The target is phytanoyl-CoA dioxygenase domain-containing protein 1.

Target sequence: MCVQRILYIYTPLILTCLCILQPPKIGAVVSPHQDSTFLYTDPMRLVGFWIALEDCTTTNGCLWFIPKSHTDGITRRMVRNPEGSDPPTIFRGEDRAYRDEEFIPGEVKKGALVLIHGEVVHKSEANRSDKSRHIYTFHMFEQESKWSKENWQQPTEEHPFPSLYTFQ

Starting minibinder: ERILARLLKHGLSPSMRRLLAQLIRIVLEQAAEDGDDDDDDVYFYVVIFTEDDIREVAKEVTDDEDEQERIEDDYYRFIDFAADQ

Here is the predicted structure of the unmutated complex.
């Protein structure tokens, strides 16, 4: 019998976008990043879910990622500003530049599920096609890990992180 | 935010919840194991699950073939529901 882990569903923060419509020829660019820079857990147990609601290609904003880039951990953190509210957050660590040659495309067909380790470097390009591109994305982490108090996003009594197994 | 709650409430059958939990376990366990003895060139920790892969994960969730089929059906119903929102 497998021991089941209690998993939290990370809900509606900027990074959990429900269904992202990318309009033709103006689709959003997402700069290279590691999700755990923003969504840090100790130990790292964050996984992003990225579901293709239609075919995703290099012309309509598929994911690009750097193979094995998760092995060295995150290069920086976005944390609440200890010196006040202006700016409300700061980055700690190094803003590493990545060469385009390091990325490979993650082209997928409609219905594919892409699981993104919290420390892998990934990005998306602009949607250059004539059609919208829809995806559905959210994050989950293991309840046993500690959600960092330094993360800008925090659960509250009014808006807790729901548990996968008890979510109604 | 309201849309997410509706999608999760209507799309997260017990079968779907078991599938998602197994998928996370696969990713996190593979990340830990690959650092020990495996050739890391073949593992890049973005895992793409096609239709055949979802079917194989369903077999890891349960030995009951009817339940395996329900897990696959629930996954694609969730996709269709999300696409309609």
């Amino acid at each position: 019998m497998c021991v089941q882990r209690i998993l939290y569903i990370y809900t509606p923060l900027i990074l959990t976008c429900l269904c992202i419509l990318q309009p033709p020829k103006i689709g959003a660019v997402v700069s290279p990043h590691q999700d755990s820079t923003f969504l840090y857990t100790d130990p790292m147990r964050l996984v992003g879910f990225w579901i293709a609601l239609e075919d995703c290609t290099t012309t309509n904003g598929c994911l690009w990622f750097i193979p094995k880039s998760h092995t060295d951990g995150i290069t920086r953190r976005m944390v609440r500003n200890p010196e006040g509210s202006d700016p409300p957050t700061i980055f700690r660590g190094e803003d590493r530049a990545y060469r385009d040659e390091e990325f490979i495309p993650g082209e997928v067909k409609k219905g594919a599920l892409v699981l993104i380790h919290g420390e892998v470097v990934h990005k998306s390009e602009a949607n250059r096609s004539d059609k919208s591109r829809h995806i559905y994305t959210f994050h989950m982490f293991e309840q046993e890990s500690k959600w960092s108090k330094e993360n800008w996003q925090q659960p509250t009594e009014e808006h807790p992180f729901p548990s996968l197994y008890t979510f109604q | 935010e309201r849309i997410l709650a509706r999608l999760l409430k209507h799309g997260l059958s017990p079968s779907m919840r078991r599938l998602l939990a197994q998928l996370i376990r696969i990713v996190l366990e593979q990340a830990a194991e690959d650092g020990d003895d495996d050739d890391d060139d073949v593992y890049f920790y973005v895992v793409i699950f096609t239709e055949d892969d979802i079917r194989e994960v369903a077999k890891e969730v349960t030995d009951d073939e009817d339940e395996q089929e329900r897990i696959e059906d629930d996954y694609y119903r969730f996709i269709d529901f999300a696409a309609d929102q």

All structures and binding outcomes here come from computation, not from experiment.

## Round 1: E1R, R17E, F78D

Binder Glu1 has no steady contact, Arg17 hydrogen-bonds to the backbone of target Leu164 and Phe167, and Phe78 rests against target Ile51 and Tyr136. What happens with E1R, R17E and F78D together?

The design ranks about the same, and the start remains the baseline. Glu17 only leans on Leu164, while Arg1 and Asp78 make no steady contact. The pose shifts, and new contacts elsewhere may offset the losses.

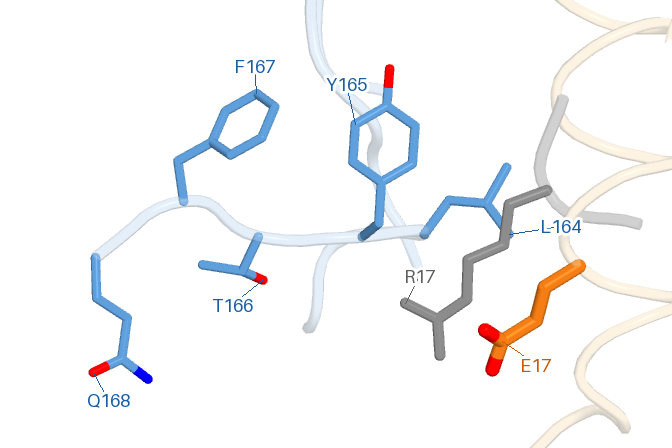
R17E near target Leu164 and Phe167, with the old side chain gray, the new one orange and target residues blue. Throughout, dashed lines are the polar contacts of just the one model drawn; the description keeps to bonds found in a majority of the models.

## Round 2: V27M

Val27, in the binder's second helix, touches target Val47 and Leu115. How does the longer side chain of V27M fare?

Predicted affinity rises, making this the baseline. In a shifted pose, Met27 keeps both partners and reaches target Ile116 and His117. Its flexible, nonpolar chain probably covers this patch more fully.

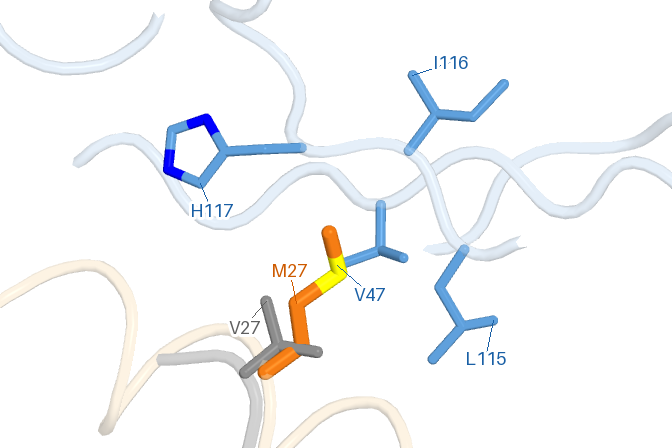
V27M with target Val47, Leu115, Ile116 and His117.

## Round 3: Y45G

Binder loop residue Tyr45 lies against target Phe65, Pro67, Lys68, His70 and Val120, and shares a backbone hydrogen bond with target His117. What does Y45G do by removing the side chain?

The result is a better predicted binder and the new baseline. Gly45 keeps only the backbone bond, but the pose shifts, bringing binder Val42 onto Lys68 and binder Tyr43 onto His70. Glycine's small size and flexibility may let the loop settle more comfortably.

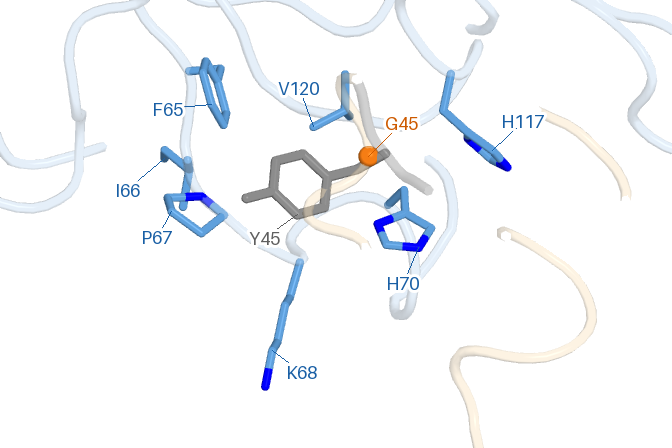
Y45G with target Phe65, Pro67, Lys68, His70 and His117.

## Round 4: I48K

Ile48, on the binder's strand, contacts target Val108 and Val114. How does a charge sit here, with I48K?

Predicted affinity holds level, and the baseline stays. Lys48 loses Val114 but keeps Val108, perhaps because its hydrocarbon stem partly stands in for isoleucine.

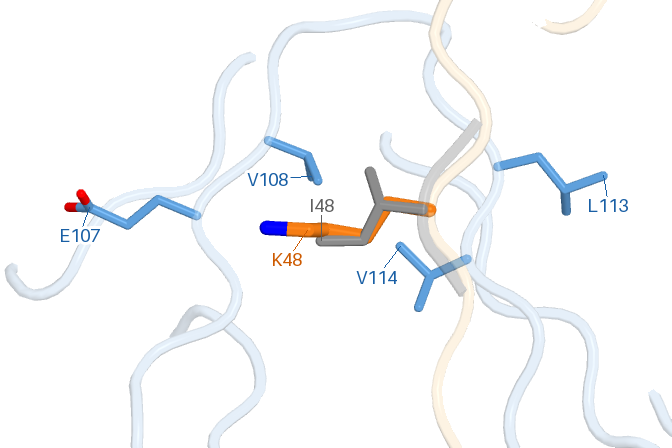
I48K with target Val108 and Val114.

## Round 5: A83M

Ala83, in the binder's last helix, just grazes target Leu53. Does A83M make a difference?

The ranking hardly moves, so alanine stays. Met83 does settle against Leu53, but this extra nonpolar contact apparently adds little.

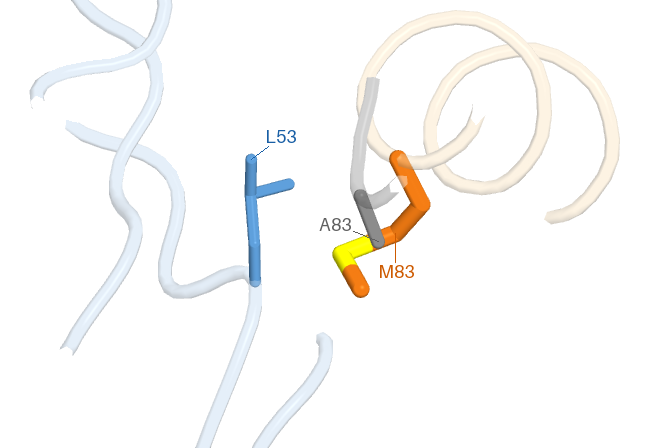
A83M beside target Leu53.

## Round 6: A21N

Ala21, in the binder's second helix, sits against target Tyr165. What follows from the polar mutation A21N?

Predicted binding is essentially unchanged, as is the baseline. Asn21 has no steady partner, suggesting that the alanine contact contributes little.

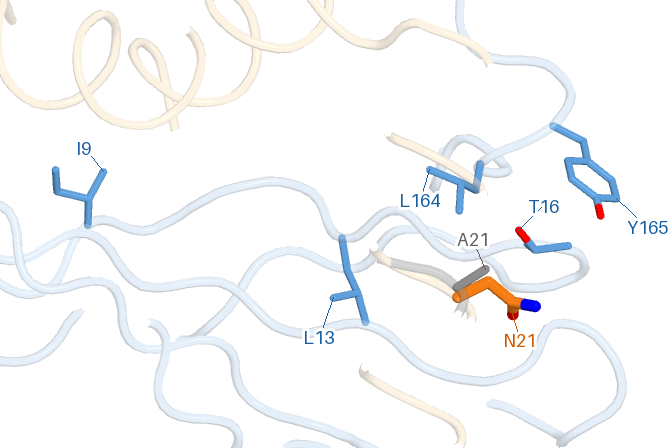
A21N near target Leu164 and Tyr165.

## Round 7: R17Y, E29A, E33K

Binder Arg17 bonds to the backbone of target Leu164 and Phe167, while Glu29 and Glu33 have no steady contacts. How do R17Y, E29A and E33K perform together?

They rank alongside the baseline and are not kept. Tyr17 exchanges the hydrogen bonds for packing against target Leu164, Tyr165 and Gln168, possibly an even trade. Ala29 and Lys33 stay clear of the target.

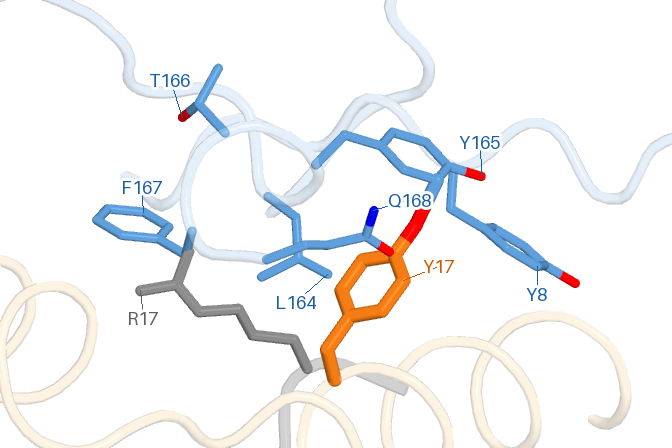
R17Y with target Leu164, Tyr165, Phe167 and Gln168.

## Round 8: A21R

Binder Ala21 still touches target Tyr165. What does the long, charged side chain of A21R bring?

Predicted affinity barely changes, and the baseline stands. Arg21 both rests on Tyr165 and hydrogen-bonds to it. An exposed hydrogen bond competes with water, which may explain the lack of gain.

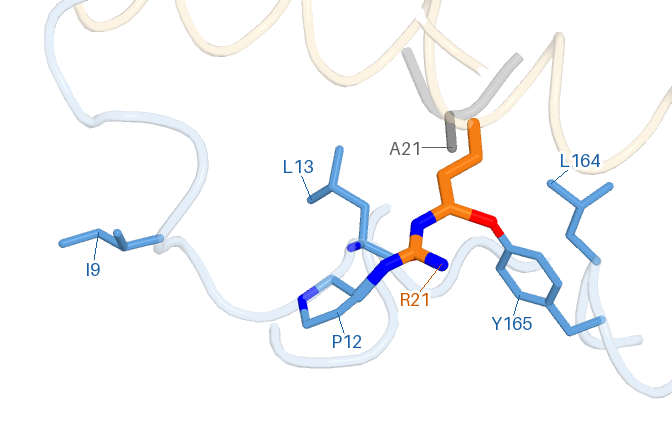
A21R near target Leu164 and Tyr165.

## Round 9: L28Y, A31Q, F44D

Binder Leu28 contacts target Arg45, Val47 and Glu142, and Ala31 brushes target His117. Binder Phe44 covers target Phe65 and Pro67 and pairs with the backbone of Lys68. Where do L28Y, A31Q and F44D lead?

This design is predicted to bind more tightly and becomes the baseline. Tyr28 hydrogen-bonds to Glu142, Gln31 still only brushes His117, and Asp44 keeps Pro67 and the backbone bond. A hydroxyl suits the glutamate, and aspartate may suit the nearby lysine, but no mutation can be credited alone.

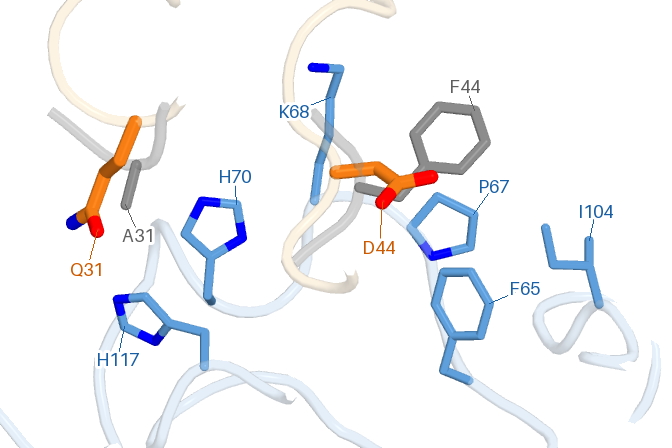
F44D and A31Q with target Phe65, Pro67, Lys68 and His117.

## Round 10: D80E

Asp80, in the binder's last helix, makes only glancing contact with target Lys110. Does lengthening the acid with D80E matter?

The prediction is about the same, so aspartate remains. Glu80 forms no salt bridge or other steady contact.

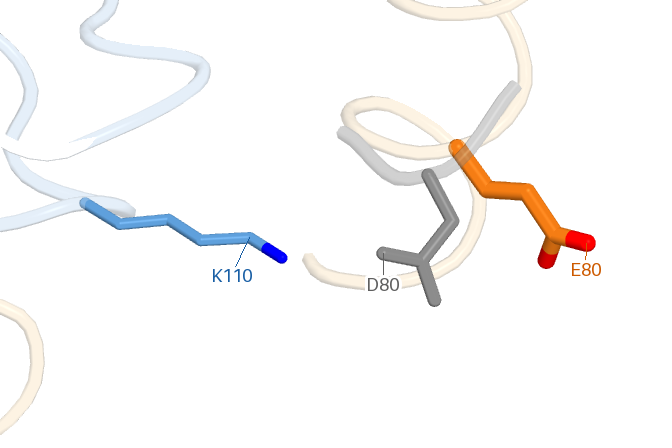
D80E near target Lys110.

## Round 11: R17F, M27L, D44W

Binder Arg17 touches target Leu164 and bonds to the backbone of Phe167. Binder Met27 meets target Val47 and Leu115, and Asp44 meets target Pro67 and Lys68. What comes of R17F, M27L and D44W?

Predicted affinity falls sharply, and all are discarded. Phe17 loses the hydrogen bond but contacts target Pro12, Leu164 and Tyr165. Leu27 adds target His117, and Trp44 adds target Phe65 and Ile104. The pose shifts, and binder Leu20, Leu23 and Tyr43 lose contacts. The new side chains may unsettle the wider fit, though the cause cannot be isolated.

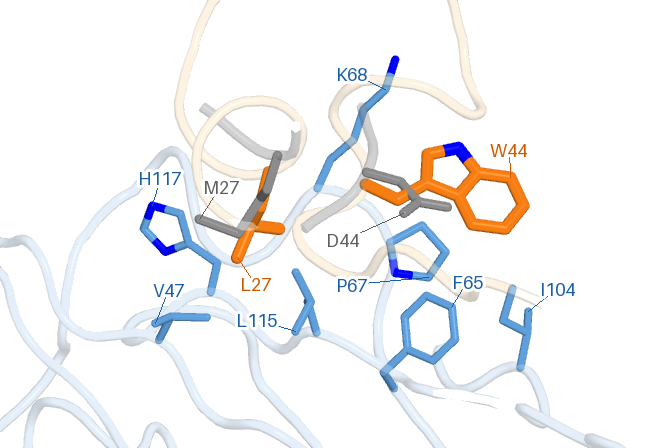
D44W and M27L with target Val47, Phe65, Pro67, Ile104 and Leu115.

## Round 12: E29R, A32L, A83K

Binder Glu29 and Ala32 have no steady partners, and Ala83 grazes target Leu53. How does the complex respond to E29R, A32L and A83K?

The set is predicted to stabilize the complex and becomes the baseline. Arg29 remains free, Leu32 reaches target Ile6, and Lys83 lies on Leu53 despite the like charge of nearby target Lys110. Since Met83 reached Leu53 without benefit, the new nonpolar contact at Leu32 is a plausible but untested explanation.

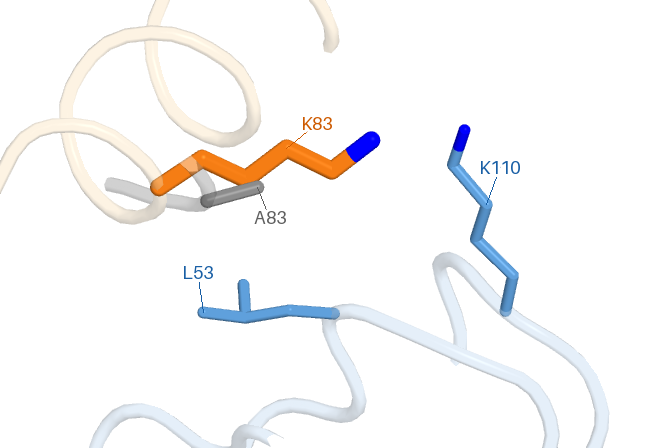
A83K with target Leu53 and Lys110.

## Round 13: V47A, F49M, F81M

The binder's Val47 and Phe49 pair with the backbone of target Leu115 and Leu113, respectively, and Phe49 also leans on Leu115. Binder Phe81 skims target Tyr136. What is the effect of V47A, F49M and F81M?

The design ranks lower and is dropped. Ala47 and Met49 keep the backbone bonds and pack against these leucines, while Met81 makes no steady contact. However, the pose shifts and the binder's first helix loses contacts with target Phe138 and Pro162. The original side chains may help support the binder's fold.

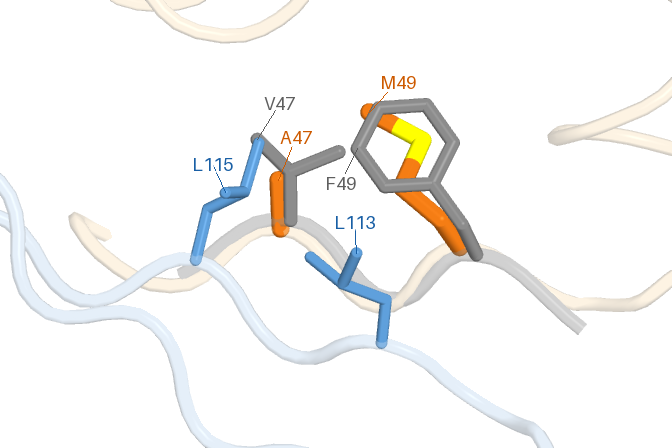
F49M and V47A with target Leu113 and Leu115.

## Round 14: Y43E

Binder loop residue Tyr43 rests on target His70 and His117 and has a backbone hydrogen bond with target Lys68. How does an acid near that lysine fare, with Y43E?

It gives a poorer predicted binder, so tyrosine stays. Glu43 only grazes Lys68 and His70, and binder Asp34 loses its salt bridge to Lys68. The histidines probably favor a broad aromatic ring that glutamate cannot replace.

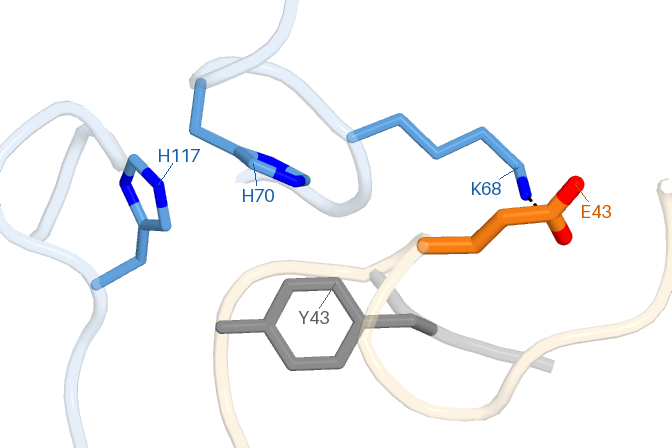
Y43E with target Lys68, His70 and His117.

## Round 15: D41R

Binder loop residue Asp41 has no steady contact in the baseline. Does reversing its charge with D41R register?

Predicted affinity is about level, and the mutation is not kept. Arg41 likewise finds no partner, so its charge probably matters little.

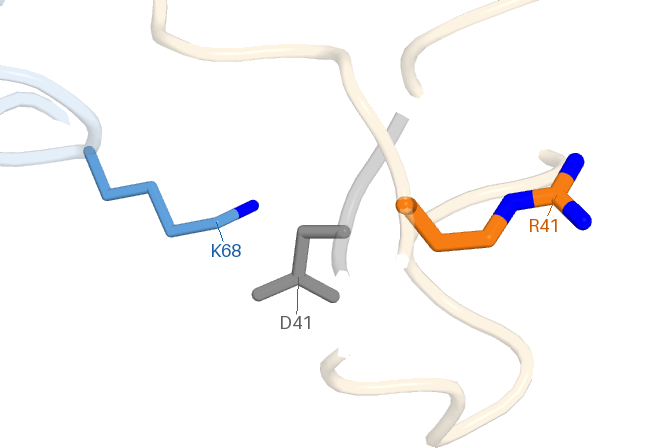
D41R near target Lys68.

## Round 16: M27E, I48L, A82E

Binder Met27 contacts target Val47 and Leu115, Ile48 contacts target Val108 and Val114, and Ala82 contacts target Leu53 and Tyr136. What do M27E, I48L and A82E do together?

They are predicted to destabilize the complex and are set aside. Glu27 loses Val47, Leu48 loses Val114 and Glu82 loses Leu53. Lys48 gave up Val114 without penalty, so suspicion falls on the acids placed against nonpolar surfaces, though neither is tested alone.

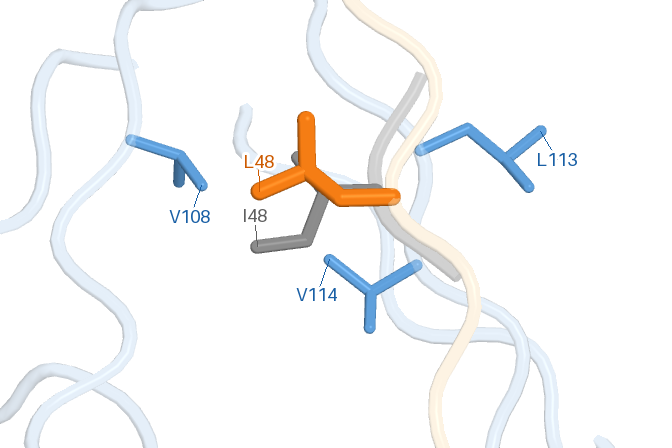
I48L with target Val108 and Val114.

## What the target wants from a binder

The best design comes from round 12 and ranks far higher than the start, with a confidently predicted interface. It carries V27M, L28Y, E29R, A31Q, A32L, F44D, Y45G and A83K.

Final sequence: ERILARLLKHGLSPSMRRLLAQLIRIMYRQQLEDGDDDDDDVYDGVVIFTEDDIREVAKEVTDDEDEQERIEDDYYRFIDFAKDQ

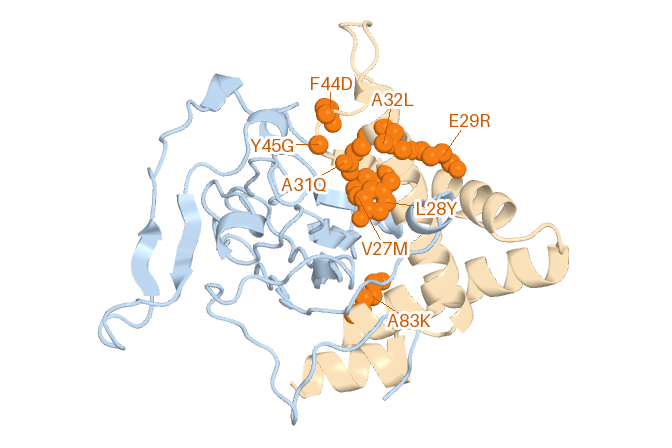
The final complex, with the target pale blue, the binder pale orange and side chains that differ from the start as orange spheres.

The predictions favor a binder whose residues 44, 45, 47 and 49 form backbone hydrogen bonds with target Lys68, His117, Leu115 and Leu113. Around that pairing, binder Leu20, Leu23, Ile24 and Met27 cover a nonpolar surface including target Val47, Phe49, Leu113 and Leu115, while binder Phe78, Ile79 and Ala82 cover target Ile51, Leu53 and Tyr136.

Single mutations give the clearest preferences: methionine at binder position 27, glycine at 45, and tyrosine kept at 43 against the target's histidines. Tyr28 facing target Glu142, Leu32 facing target Ile6 and binder Asp44 are favored only as parts of groups. Binder positions 21, 41, 48 and 80 tolerate the single changes tried.

The models argue against an acid at binder position 43 and, less certainly, against acids at 27 and 82 or smaller side chains at 47, 49 and 81 together. They most strongly disfavor combining Phe17, Leu27 and Trp44, where added local packing accompanies a much weaker predicted complex.